# Exploring a nanobody interface with a spotted fever group acyltransferase

The target is acyl-[acyl-carrier-protein]--UDP-N-acetylglucosamine O-acyltransferase from the spotted fever group, possibly just one domain of it. Every structure and every shift in binding described here comes from computation, with no experimental check.

Target sequence: MKVYDSVKCNVVFGSAISNIQLGNLEEAEKNIQMMEDMFNQNLVDQTDIATIYYAKAKLFNIQGKNYEALRRIDDTINACIENGMKPQDLFLTGSYFIKLDVLNNLKKHQEALSLLE

Starting nanobody: QVQLVESGGGSVQAGGSLRLSCAASGSNIEILEAGWFRQAPGKEREGVAALKADTGKTYYANSVKGRFTVSLDNAKNTVYLQMNSLKPEDTALYYCAAFIVTLPPSGIPGFHVYWGQGTQVTVSA

Computed backbone of the complex, before any changes:
Amino acid sequence: MKVYDSVKCNVVFGSAISNIQLGNLEEAEKNIQMMEDMFNQNLVDQTDIATIYYAKAKLFNIQGKNYEALRRIDDTINACIENGMKPQDLFLTGSYFIKLDVLNNLKKHQEALSLLE
Amino acid sequence: QVQLVESGGGSVQAGGSLRLSCAASGSNIEILEAGWFRQAPGKEREGVAALKADTGKTYYANSVKGRFTVSLDNAKNTVYLQMNSLKPEDTALYYCAAFIVTLPPSGIPGFHVYWGQGTQVTVSA
Repeated sequence: MKVYDSVKCNVVFGSAISNIQLGNLEEAEKNIQMMEDMFNQNLVDQTDIATIYYAKAKLFNIQGKNYEALRRIDDTINACIENGMKPQDLFLTGSYFIKLDVLNNLKKHQEALSLLE
Repeated sequence: QVQLVESGGGSVQAGGSLRLSCAASGSNIEILEAGWFRQAPGKEREGVAALKADTGKTYYANSVKGRFTVSLDNAKNTVYLQMNSLKPEDTALYYCAAFIVTLPPSGIPGFHVYWGQGTQVTVSA
């Protein structure tokens, strides 16, 4: 049933975020894979791609994969806007905070490389 | 601390109507998706209705489609279930569930699904 599957996907998303915060990155990857499987099987709404992109961006960010994180967080922001979210909506606001963190990491990396030249 | 408080249950005769409410409380929270579930004695919990806050899309179990309407009041963080043309087979304990984002001062969003305690709906023949 779509209602039950949507709740299940949201619980799995919450688990993914918690696992990332706790450093359980293998488990977070399994959570994200489950969400992708549900999405690809049309068990959840197509607008749920935003939560998948968000989880991937968060995972790449904690892994220090800054360009991959930037790409996925931009995908998240674009999907949220297409879904009708406004800048004051907390999911979109939170996504912008992640993007700022990723951009700051990229600036610190470039500054460190400049010092070595 | 997020809490869901359900209200609006009760007894009604077949063909009647009830409106359930589910209010979410907490600071800096938003409902991303909410839904209603029900469980009759001896049966498994089943999904009744859901609403995605961003798109406004709604989903219904086939057994309630056309009779029940789910809605969200963003200003009050309250989800409603309008139940019309009630049948004895709609008798159950009704639960709301809400997928909620929290944004604390740290700027790190939290995401959880919360469940209410349930409100009884009884429909007599």

Residues are numbered sequentially along each chain, not by an antibody scheme.

The nanobody sits on a largely helical surface. Its CDR1 loop reaches target Ser6, Asn10, Asp89 and Leu90, while CDR2 faces target Asp45 and Asp48. CDR3 lies across a mostly hydrophobic patch that includes target Phe13, Leu90, Phe91 and Phe97, and framework residue Phe37 rests on target Val3, Tyr4 and Val7.

Each mutant is built from, and compared with, the best design so far: the incumbent.

## 1. What does an aromatic ring do at position 109?

The first mutant changes CDR3's Pro109 to Phe. The proline only grazes target Gln21, Tyr54 and Gly94.

Prediction: The mutant ranks far lower, and the starting design stays. No reliable binding pose emerges. With its present neighbours, the loop may depend on proline's rigidity or lack room for a large ring.

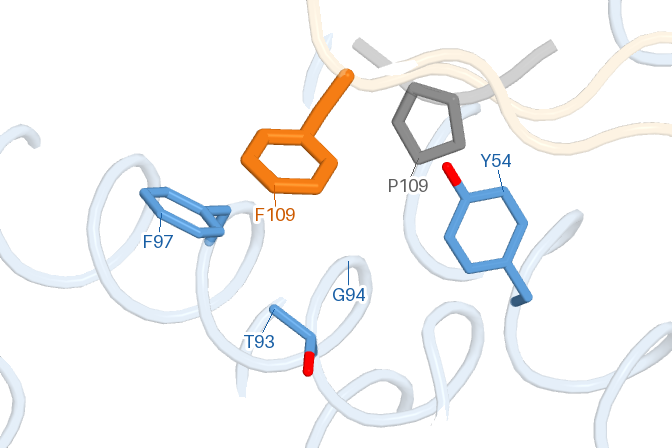
Pro109 to Phe near target Tyr54, Thr93, Gly94 and Phe97, with the old side chain gray, the new one orange and target residues blue. Here and below, any dashes link polar atoms that lie close in one sampled model; only those that persist from model to model count as bonds in the text.

## 2. Acid or amide at position 30?

This replacement is Glu30 to Gln, in CDR1. The glutamate rests against target Asp89 and Leu90 and hydrogen bonds to the Leu90 backbone.

Prediction: Predicted affinity increases, and Gln30 joins the incumbent. Glutamine keeps those contacts and adds a hydrogen bond to Asp89. The likely benefit is that a neutral donor of similar shape replaces repulsion between neighbouring acids.

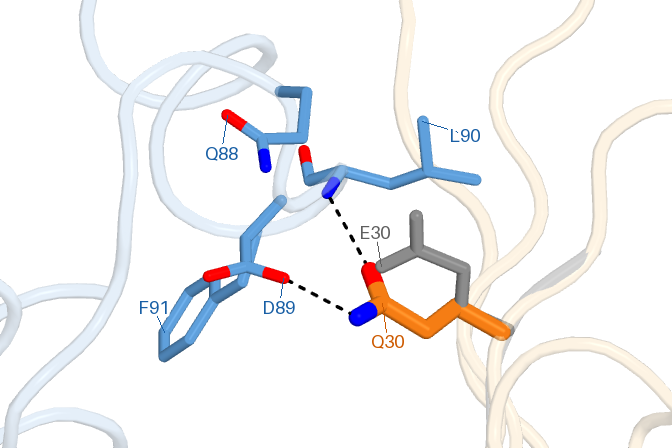
Glu30 to Gln beside target Asp89, Leu90 and Phe91.

## 3. How does tyrosine compare with leucine at position 103?

Next comes Leu103 to Tyr. This CDR3 leucine lies against target Leu90, Thr93, Gly94 and Phe97.

Prediction: The modelled interaction gets much weaker, so Leu103 stays. The mutant has no dependable pose to inspect. A long, rigid ring with a polar tip may fit poorly where leucine sits.

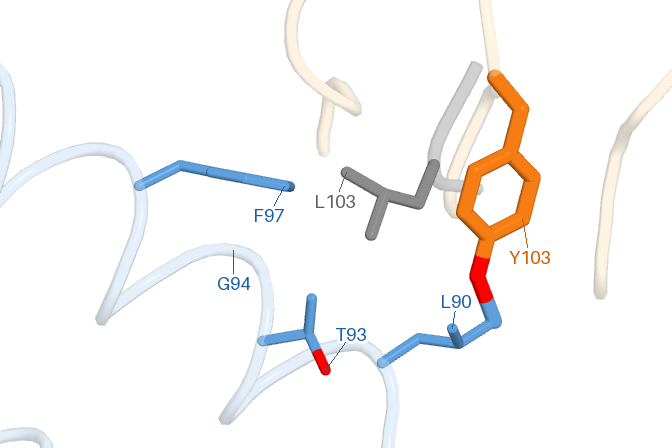
Leu103 to Tyr with target Leu90, Thr93, Gly94 and Phe97.

## 4. What happens when all three loops change?

This mutant combines Leu32 to Gly, Tyr59 to Ile, Phe99 to Trp and Ile108 to Pro. Leu32 brushes target Phe91, Tyr59 hydrogen bonds to target Asp45, Phe99 meets target Asn10 and Phe13, and Ile108 skims target Gln21.

Prediction: The combination ranks lower and is dropped. Trp99 additionally reaches target Thr51 and Phe91, but Gly32 has no lasting contact. Ile59 leaves Asp45 for target Lys2 and Val3, while Pro108 still only skims Gln21. No single replacement can be blamed.

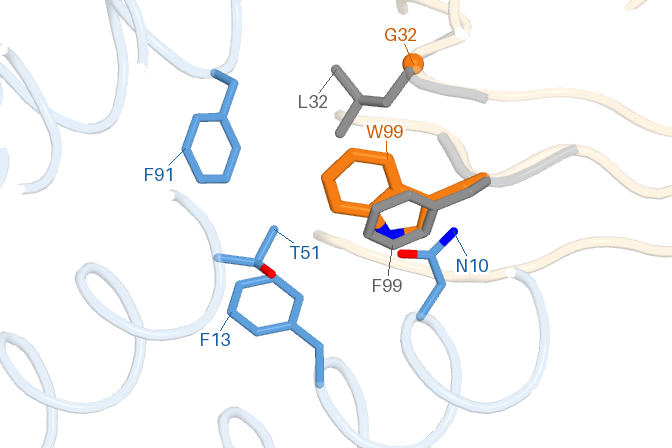
Phe99 to Trp and Leu32 to Gly with target Asn10, Phe13, Thr51 and Phe91.

## 5. What do an amide and three aliphatic replacements do?

The replacements are Glu33 to Gln, Tyr59 to Leu, Leu103 to Ile and Ile108 to Leu. Glu33 hydrogen bonds to target Ser6 and Asn10, close to the negative charge of target Asp48. Tyr59 touches target Asp45, Leu103 covers the patch from target Leu90 to Phe97, and Ile108 skims target Gln21.

Prediction: Predicted affinity is essentially unchanged, and the incumbent stands. Gln33 bonds to Asn10 and Asp48, Leu59 moves to target Met1, Lys2 and Val3, Ile103 keeps only Leu90, and Leu108 drifts out of contact. Elsewhere, binder Leu32 settles on target Phe91 and binder Lys52 bonds to target Thr47. Gains and losses may cancel.

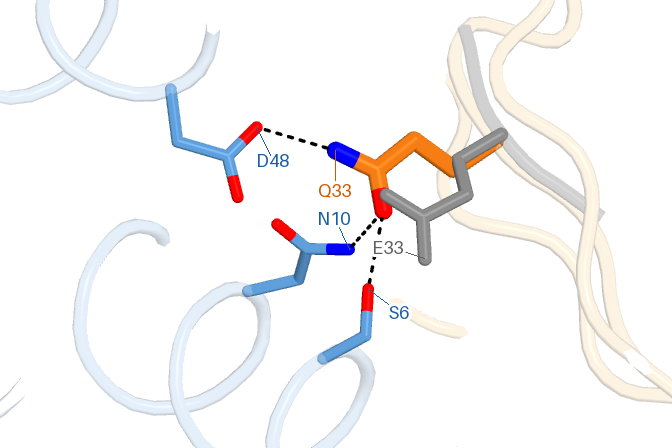
Glu33 to Gln among target Ser6, Asn10 and Asp48.

## 6. What does tryptophan do at position 54?

CDR2 receives Asp54 to Trp. The aspartate hydrogen bonds to target Asn83 and touches target Met85.

Prediction: The mutant ranks about level and is not adopted. Tryptophan gives up the hydrogen bond and spreads over target Thr47, Ala50, Cys80, Met85 and Phe91. The wider packing may only offset the lost bond and the cost of fitting such a bulky ring.

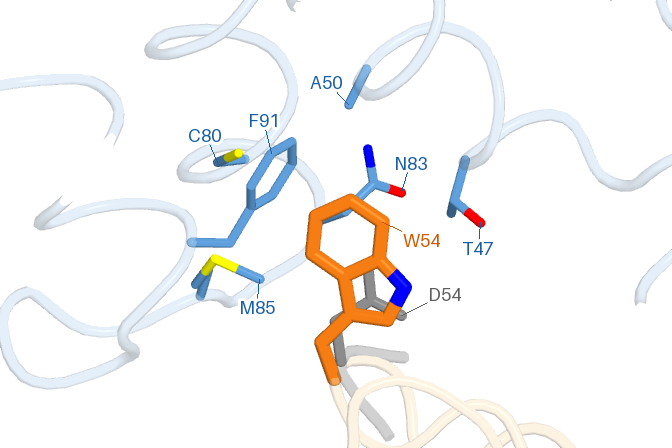
Asp54 to Trp with target Thr47, Ala50, Cys80, Asn83, Met85 and Phe91.

## 7. How does a positive charge fare at position 109?

Now the replacement is Pro109 to Arg. In the incumbent, the proline rests on target Gly94.

Prediction: Predicted affinity decreases sharply, and the proline remains. No convincing pose appears. As with phenylalanine, removing proline alone may unsettle this loop, and the largely nonpolar surroundings offer little to a charge.

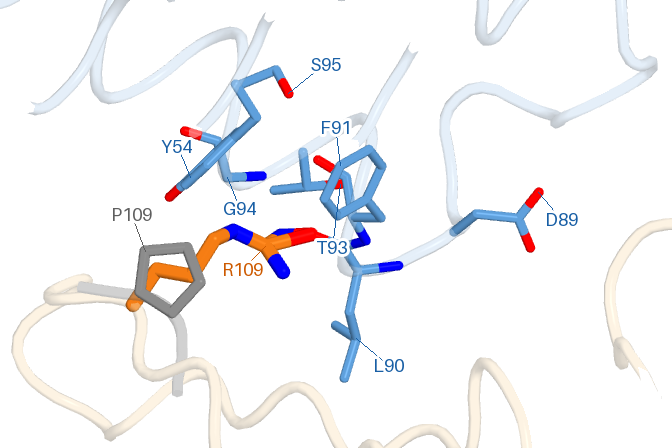
Pro109 to Arg near target Tyr54, Leu90, Phe91, Thr93 and Gly94.

## 8. Charged or neutral at position 52?

This mutant carries Lys52 to Gln. The CDR2 lysine lies against target Asp45 and forms a salt bridge with target Asp48.

Prediction: The replacement is predicted to impair binding severely and is discarded. The complex has no trustworthy pose. Glutamine cannot form a salt bridge, suggesting that this acidic patch needs a positive partner.

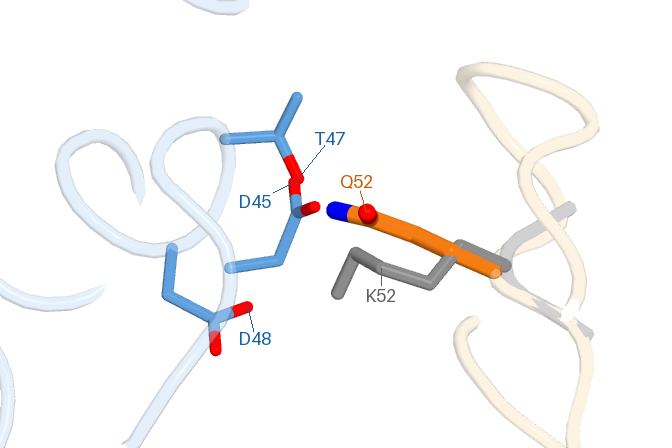
Lys52 to Gln, overlaid on the incumbent's pose, with target Asp45, Thr47 and Asp48.

## 9. What does a longer side chain do at position 113?

Late in CDR3, we change Val113 to Met. The valine sits against target Asn10 and Val11.

Prediction: The modelled interaction gets weaker, so valine stays. Methionine keeps Val11 but trades Asn10 for target Val7. A compact, branched side chain probably fits this helix face better.

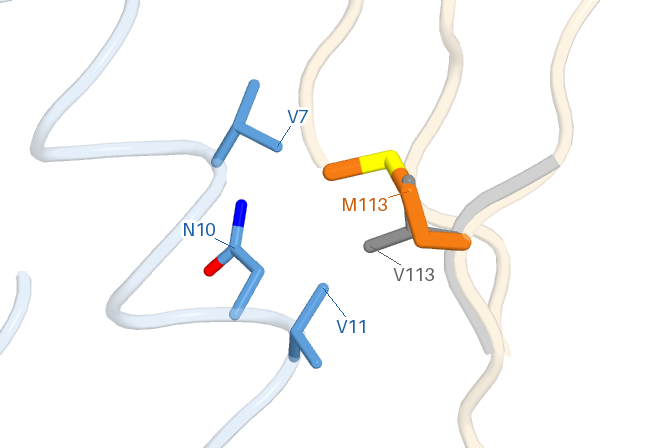
Val113 to Met beside target Val7, Asn10 and Val11.

## 10. How does a reworked CDR2 pair with Trp99?

This set is Ala50 to Met, Asp54 to Ser, Lys57 to Gly and Phe99 to Trp. Binder Ala50 touches target Val3, Asp54 meets target Asn83 and Met85, Lys57 forms a salt bridge with target Asp45, and Phe99 touches target Asn10 and Phe13.

Prediction: Predicted affinity decreases, and none of these is kept. Met50 adds target Ser6 and Trp99 adds target Thr51, but Ser54 retains only Met85 and Gly57 loses contact. The missing salt bridge is a plausible cost, though it is not tested alone.

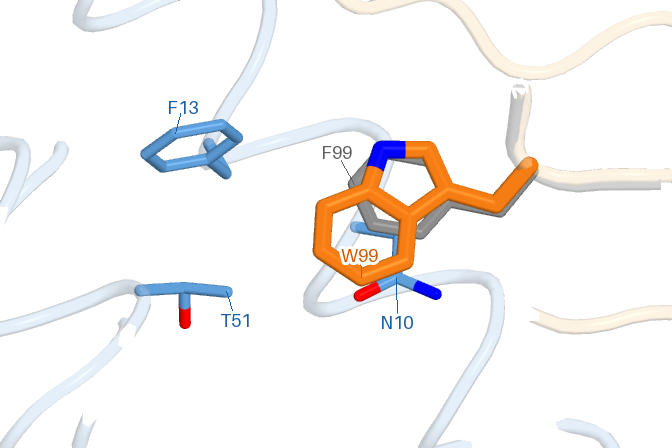
Phe99 to Trp with target Asn10, Phe13 and Thr51.

## 11. What about an acid at position 113?

Here the replacement is Val113 to Glu, again where the binder meets target Asn10 and Val11.

Prediction: This mutant ranks lower, leaving the incumbent in place. Like methionine, glutamate touches target Val7 and Val11 and loses Asn10. The shared shift suggests that shape matters, whatever the charge adds.

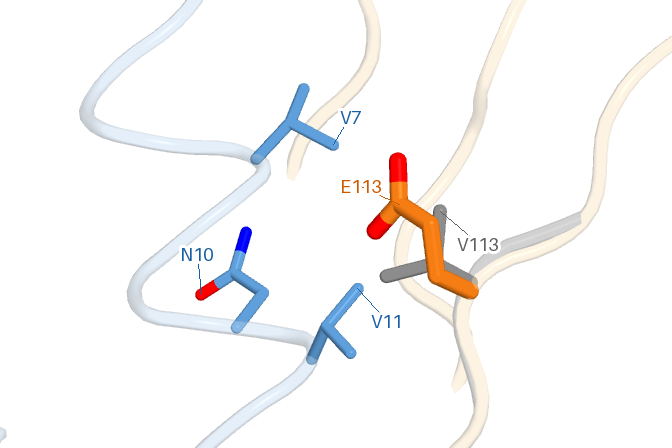
Val113 to Glu beside target Val7, Asn10 and Val11.

## 12. What does the hydroxyl at position 59 contribute?

Tyr59 to Phe removes just that group. The tyrosine both leans on target Asp45 and hydrogen bonds to it.

Prediction: The modelled interaction holds about steady, and Tyr59 is retained. Phenylalanine still leans on Asp45, so the hydrogen bond appears to add little.

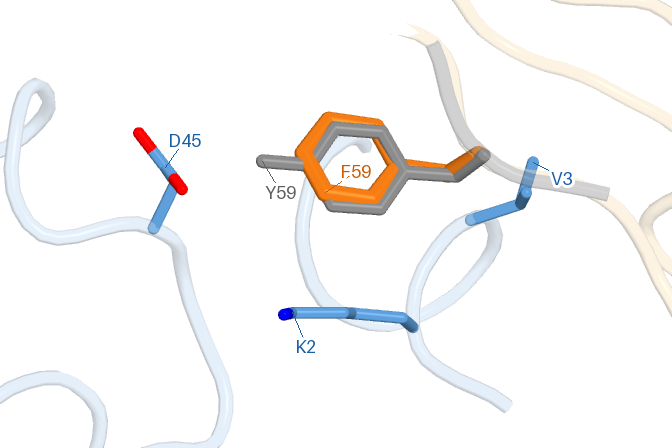
Tyr59 to Phe near target Lys2, Val3 and Asp45.

## 13. Aromatic or aliphatic at position 111?

This mutant changes Phe111 to Ile. The CDR3 ring nestles among target Phe13, Tyr54 and Phe91.

Prediction: It ranks far lower and is set aside. Isoleucine touches the same residues, so contacts alone do not explain the drop. Elsewhere, binder Leu32 and Phe99 gain target Phe91 and Thr51 respectively, while binder Asp54 loses its packing on target Asn83 and Met85. A broad, flat ring may fill this aromatic cluster better.

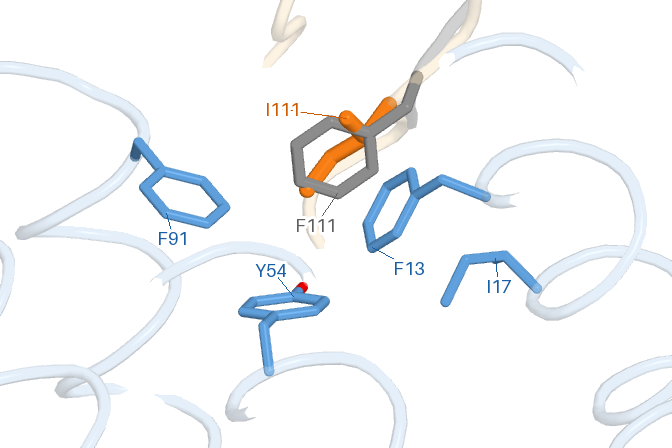
Phe111 to Ile with target Phe13, Ile17, Tyr54 and Phe91.

## 14. How does an acid fare at position 55?

The replacement is Thr55 to Asp, in CDR2. The threonine rests on target Thr47 and Asn83.

Prediction: The change is predicted to impair binding, so threonine stays. Aspartate loses that packing and sits near target Asp45, where the like charges probably repel.

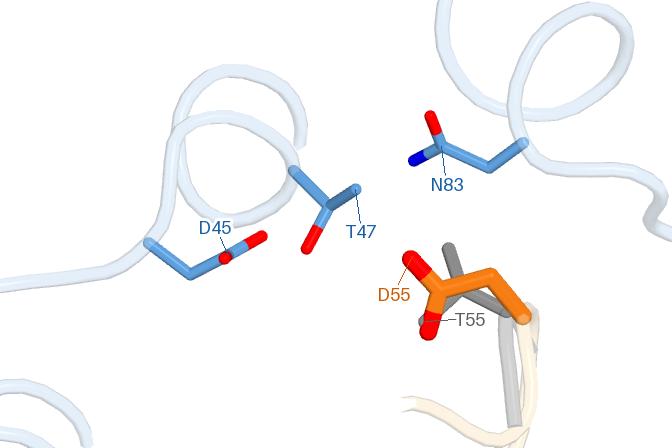
Thr55 to Asp near target Asp45, Thr47 and Asn83.

## 15. What does phenylalanine do at position 54?

We return to the binder residue that hydrogen bonds to target Asn83 and touches target Met85, with Asp54 to Phe.

Prediction: The modelled interaction gets stronger, and Phe54 enters the incumbent. The ring lies on target Met85 and Asp89. Binder Leu32, Phe99 and Trp115 also gain contacts with target Phe91, Thr51 and Val7, respectively. Tryptophan removes the same charge with no gain, so the smaller ring's fit probably matters.

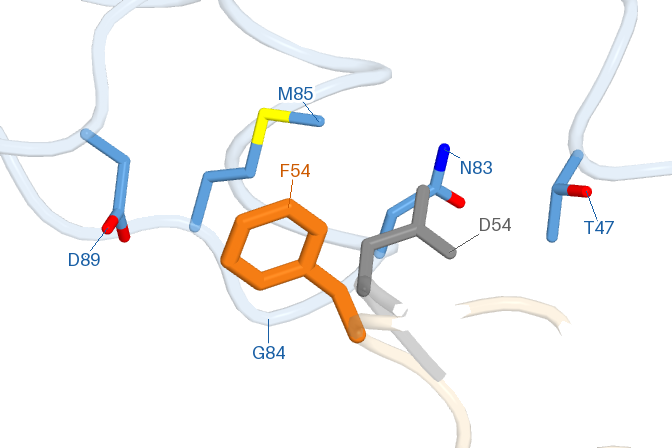
Asp54 to Phe with target Thr47, Asn83, Met85 and Asp89.

## 16. What happens when several CDR3 residues change together?

This mutant combines Pro104 to Gly, Ile108 to Arg, Pro109 to Phe and Gly110 to Asp. Pro104 and Gly110 have no lasting target contacts, Ile108 skims target Gln21, and Pro109 rests on target Gly94.

Prediction: The set is predicted to improve binding and is carried forward whole. Arg108 leans on Gln21 and Asp110 hydrogen bonds to it, while Gly104 stays out of contact. Phe109 covers target Leu90, Thr93, Gly94 and Phe97, taking over Thr93 and Phe97 from binder Leu103. Binder Phe111 gains target Ile17, and binder Phe99 loses target Thr51.

Phe109 alone ranks far lower in mutant 1, so context matters. The accompanying replacements may reshape the loop to admit the ring, but none can take individual credit.

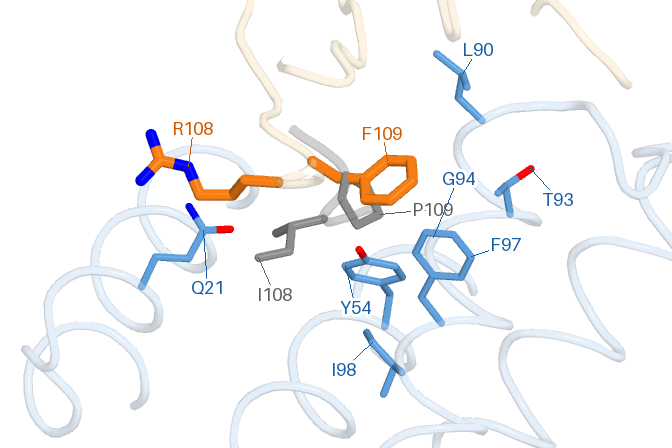
Pro109 to Phe and Ile108 to Arg with target Gln21, Leu90, Thr93, Gly94 and Phe97.

## 17. What does a short amide do at position 33?

The replacement is Glu33 to Asn. The glutamate hydrogen bonds to target Ser6 and Asn10, near target Asp48.

Prediction: Predicted affinity decreases, and Glu33 stays. Asparagine bonds only to Asn10. Binder Lys52 picks up Ser6 and binder Thr55 touches target Thr47, but binder Lys57 loses its salt bridge to target Asp45. Reach may matter more here than removing a like charge, which would also fit the neutral result of the set containing Gln33.

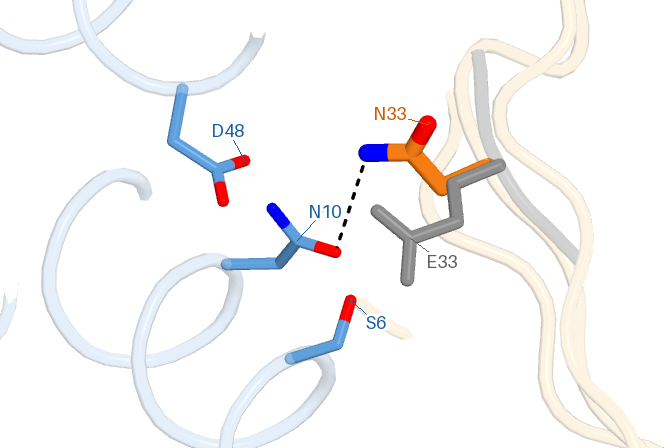
Glu33 to Asn among target Ser6, Asn10 and Asp48.

## 18. How does alanine compare with leucine at position 32?

This mutant changes Leu32 to Ala. The CDR1 leucine now sits against target Phe91.

Prediction: The mutant ranks lower, and leucine is kept. Alanine makes no lasting contact, and binder Leu103 also loses target Leu90. Leucine's bulk likely supports the packing across this patch.

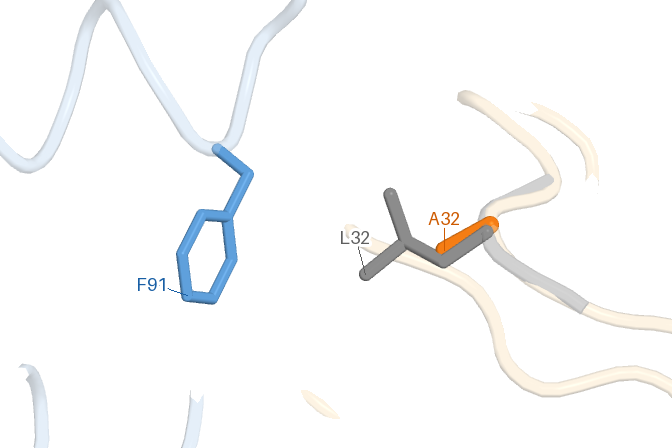
Leu32 to Ala near target Phe91.

## What this target wants

The best design is mutant 16, which carries Glu30 to Gln, Asp54 to Phe, Pro104 to Gly, Ile108 to Arg, Pro109 to Phe and Gly110 to Asp. It ranks far higher than the start, with a confidently predicted interface.

Final nanobody: QVQLVESGGGSVQAGGSLRLSCAASGSNIQILEAGWFRQAPGKEREGVAALKAFTGKTYYANSVKGRFTVSLDNAKNTVYLQMNSLKPEDTALYYCAAFIVTLGPSGRFDFHVYWGQGTQVTVSA

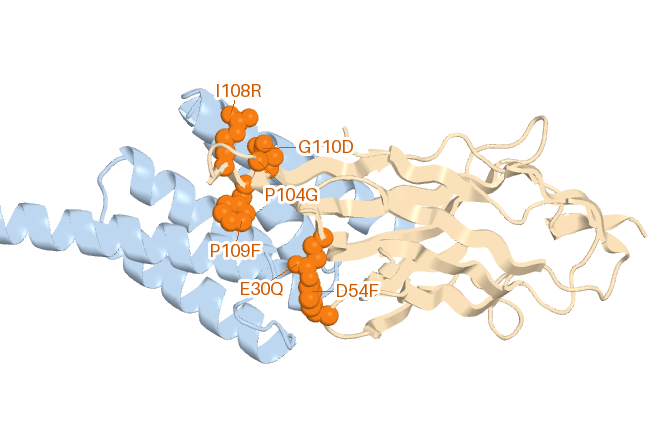
The final complex, with the target pale blue, the binder pale orange and side chains that differ from the start as orange spheres.

The predictions favor close hydrophobic packing: binder Phe111 in the cluster of target Phe13, Tyr54 and Phe91, Leu32 on target Phe91, Phe54 on target Met85, and compact Val113 against target Asn10 and Val11. Phe109 suits the surface from target Leu90 to Phe97, but only as part of the reworked CDR3, whose Arg108 and Asp110 meet target Gln21.

Near the target's acids, they favor positive or neutral partners: Lys52 for target Asp48, probably Lys57 for target Asp45, and Gln30 for target Asp89. Binder Glu33 is an exception, apparently earning its place through reach and hydrogen bonds. Position 59 accepts tyrosine or phenylalanine.

They argue against acids at binder positions 30 and 55, neutralizing Lys52, shrinking Leu32, Glu33 or Phe111, lengthening Val113, placing tyrosine at 103, and swapping Pro109 for a large residue on its own.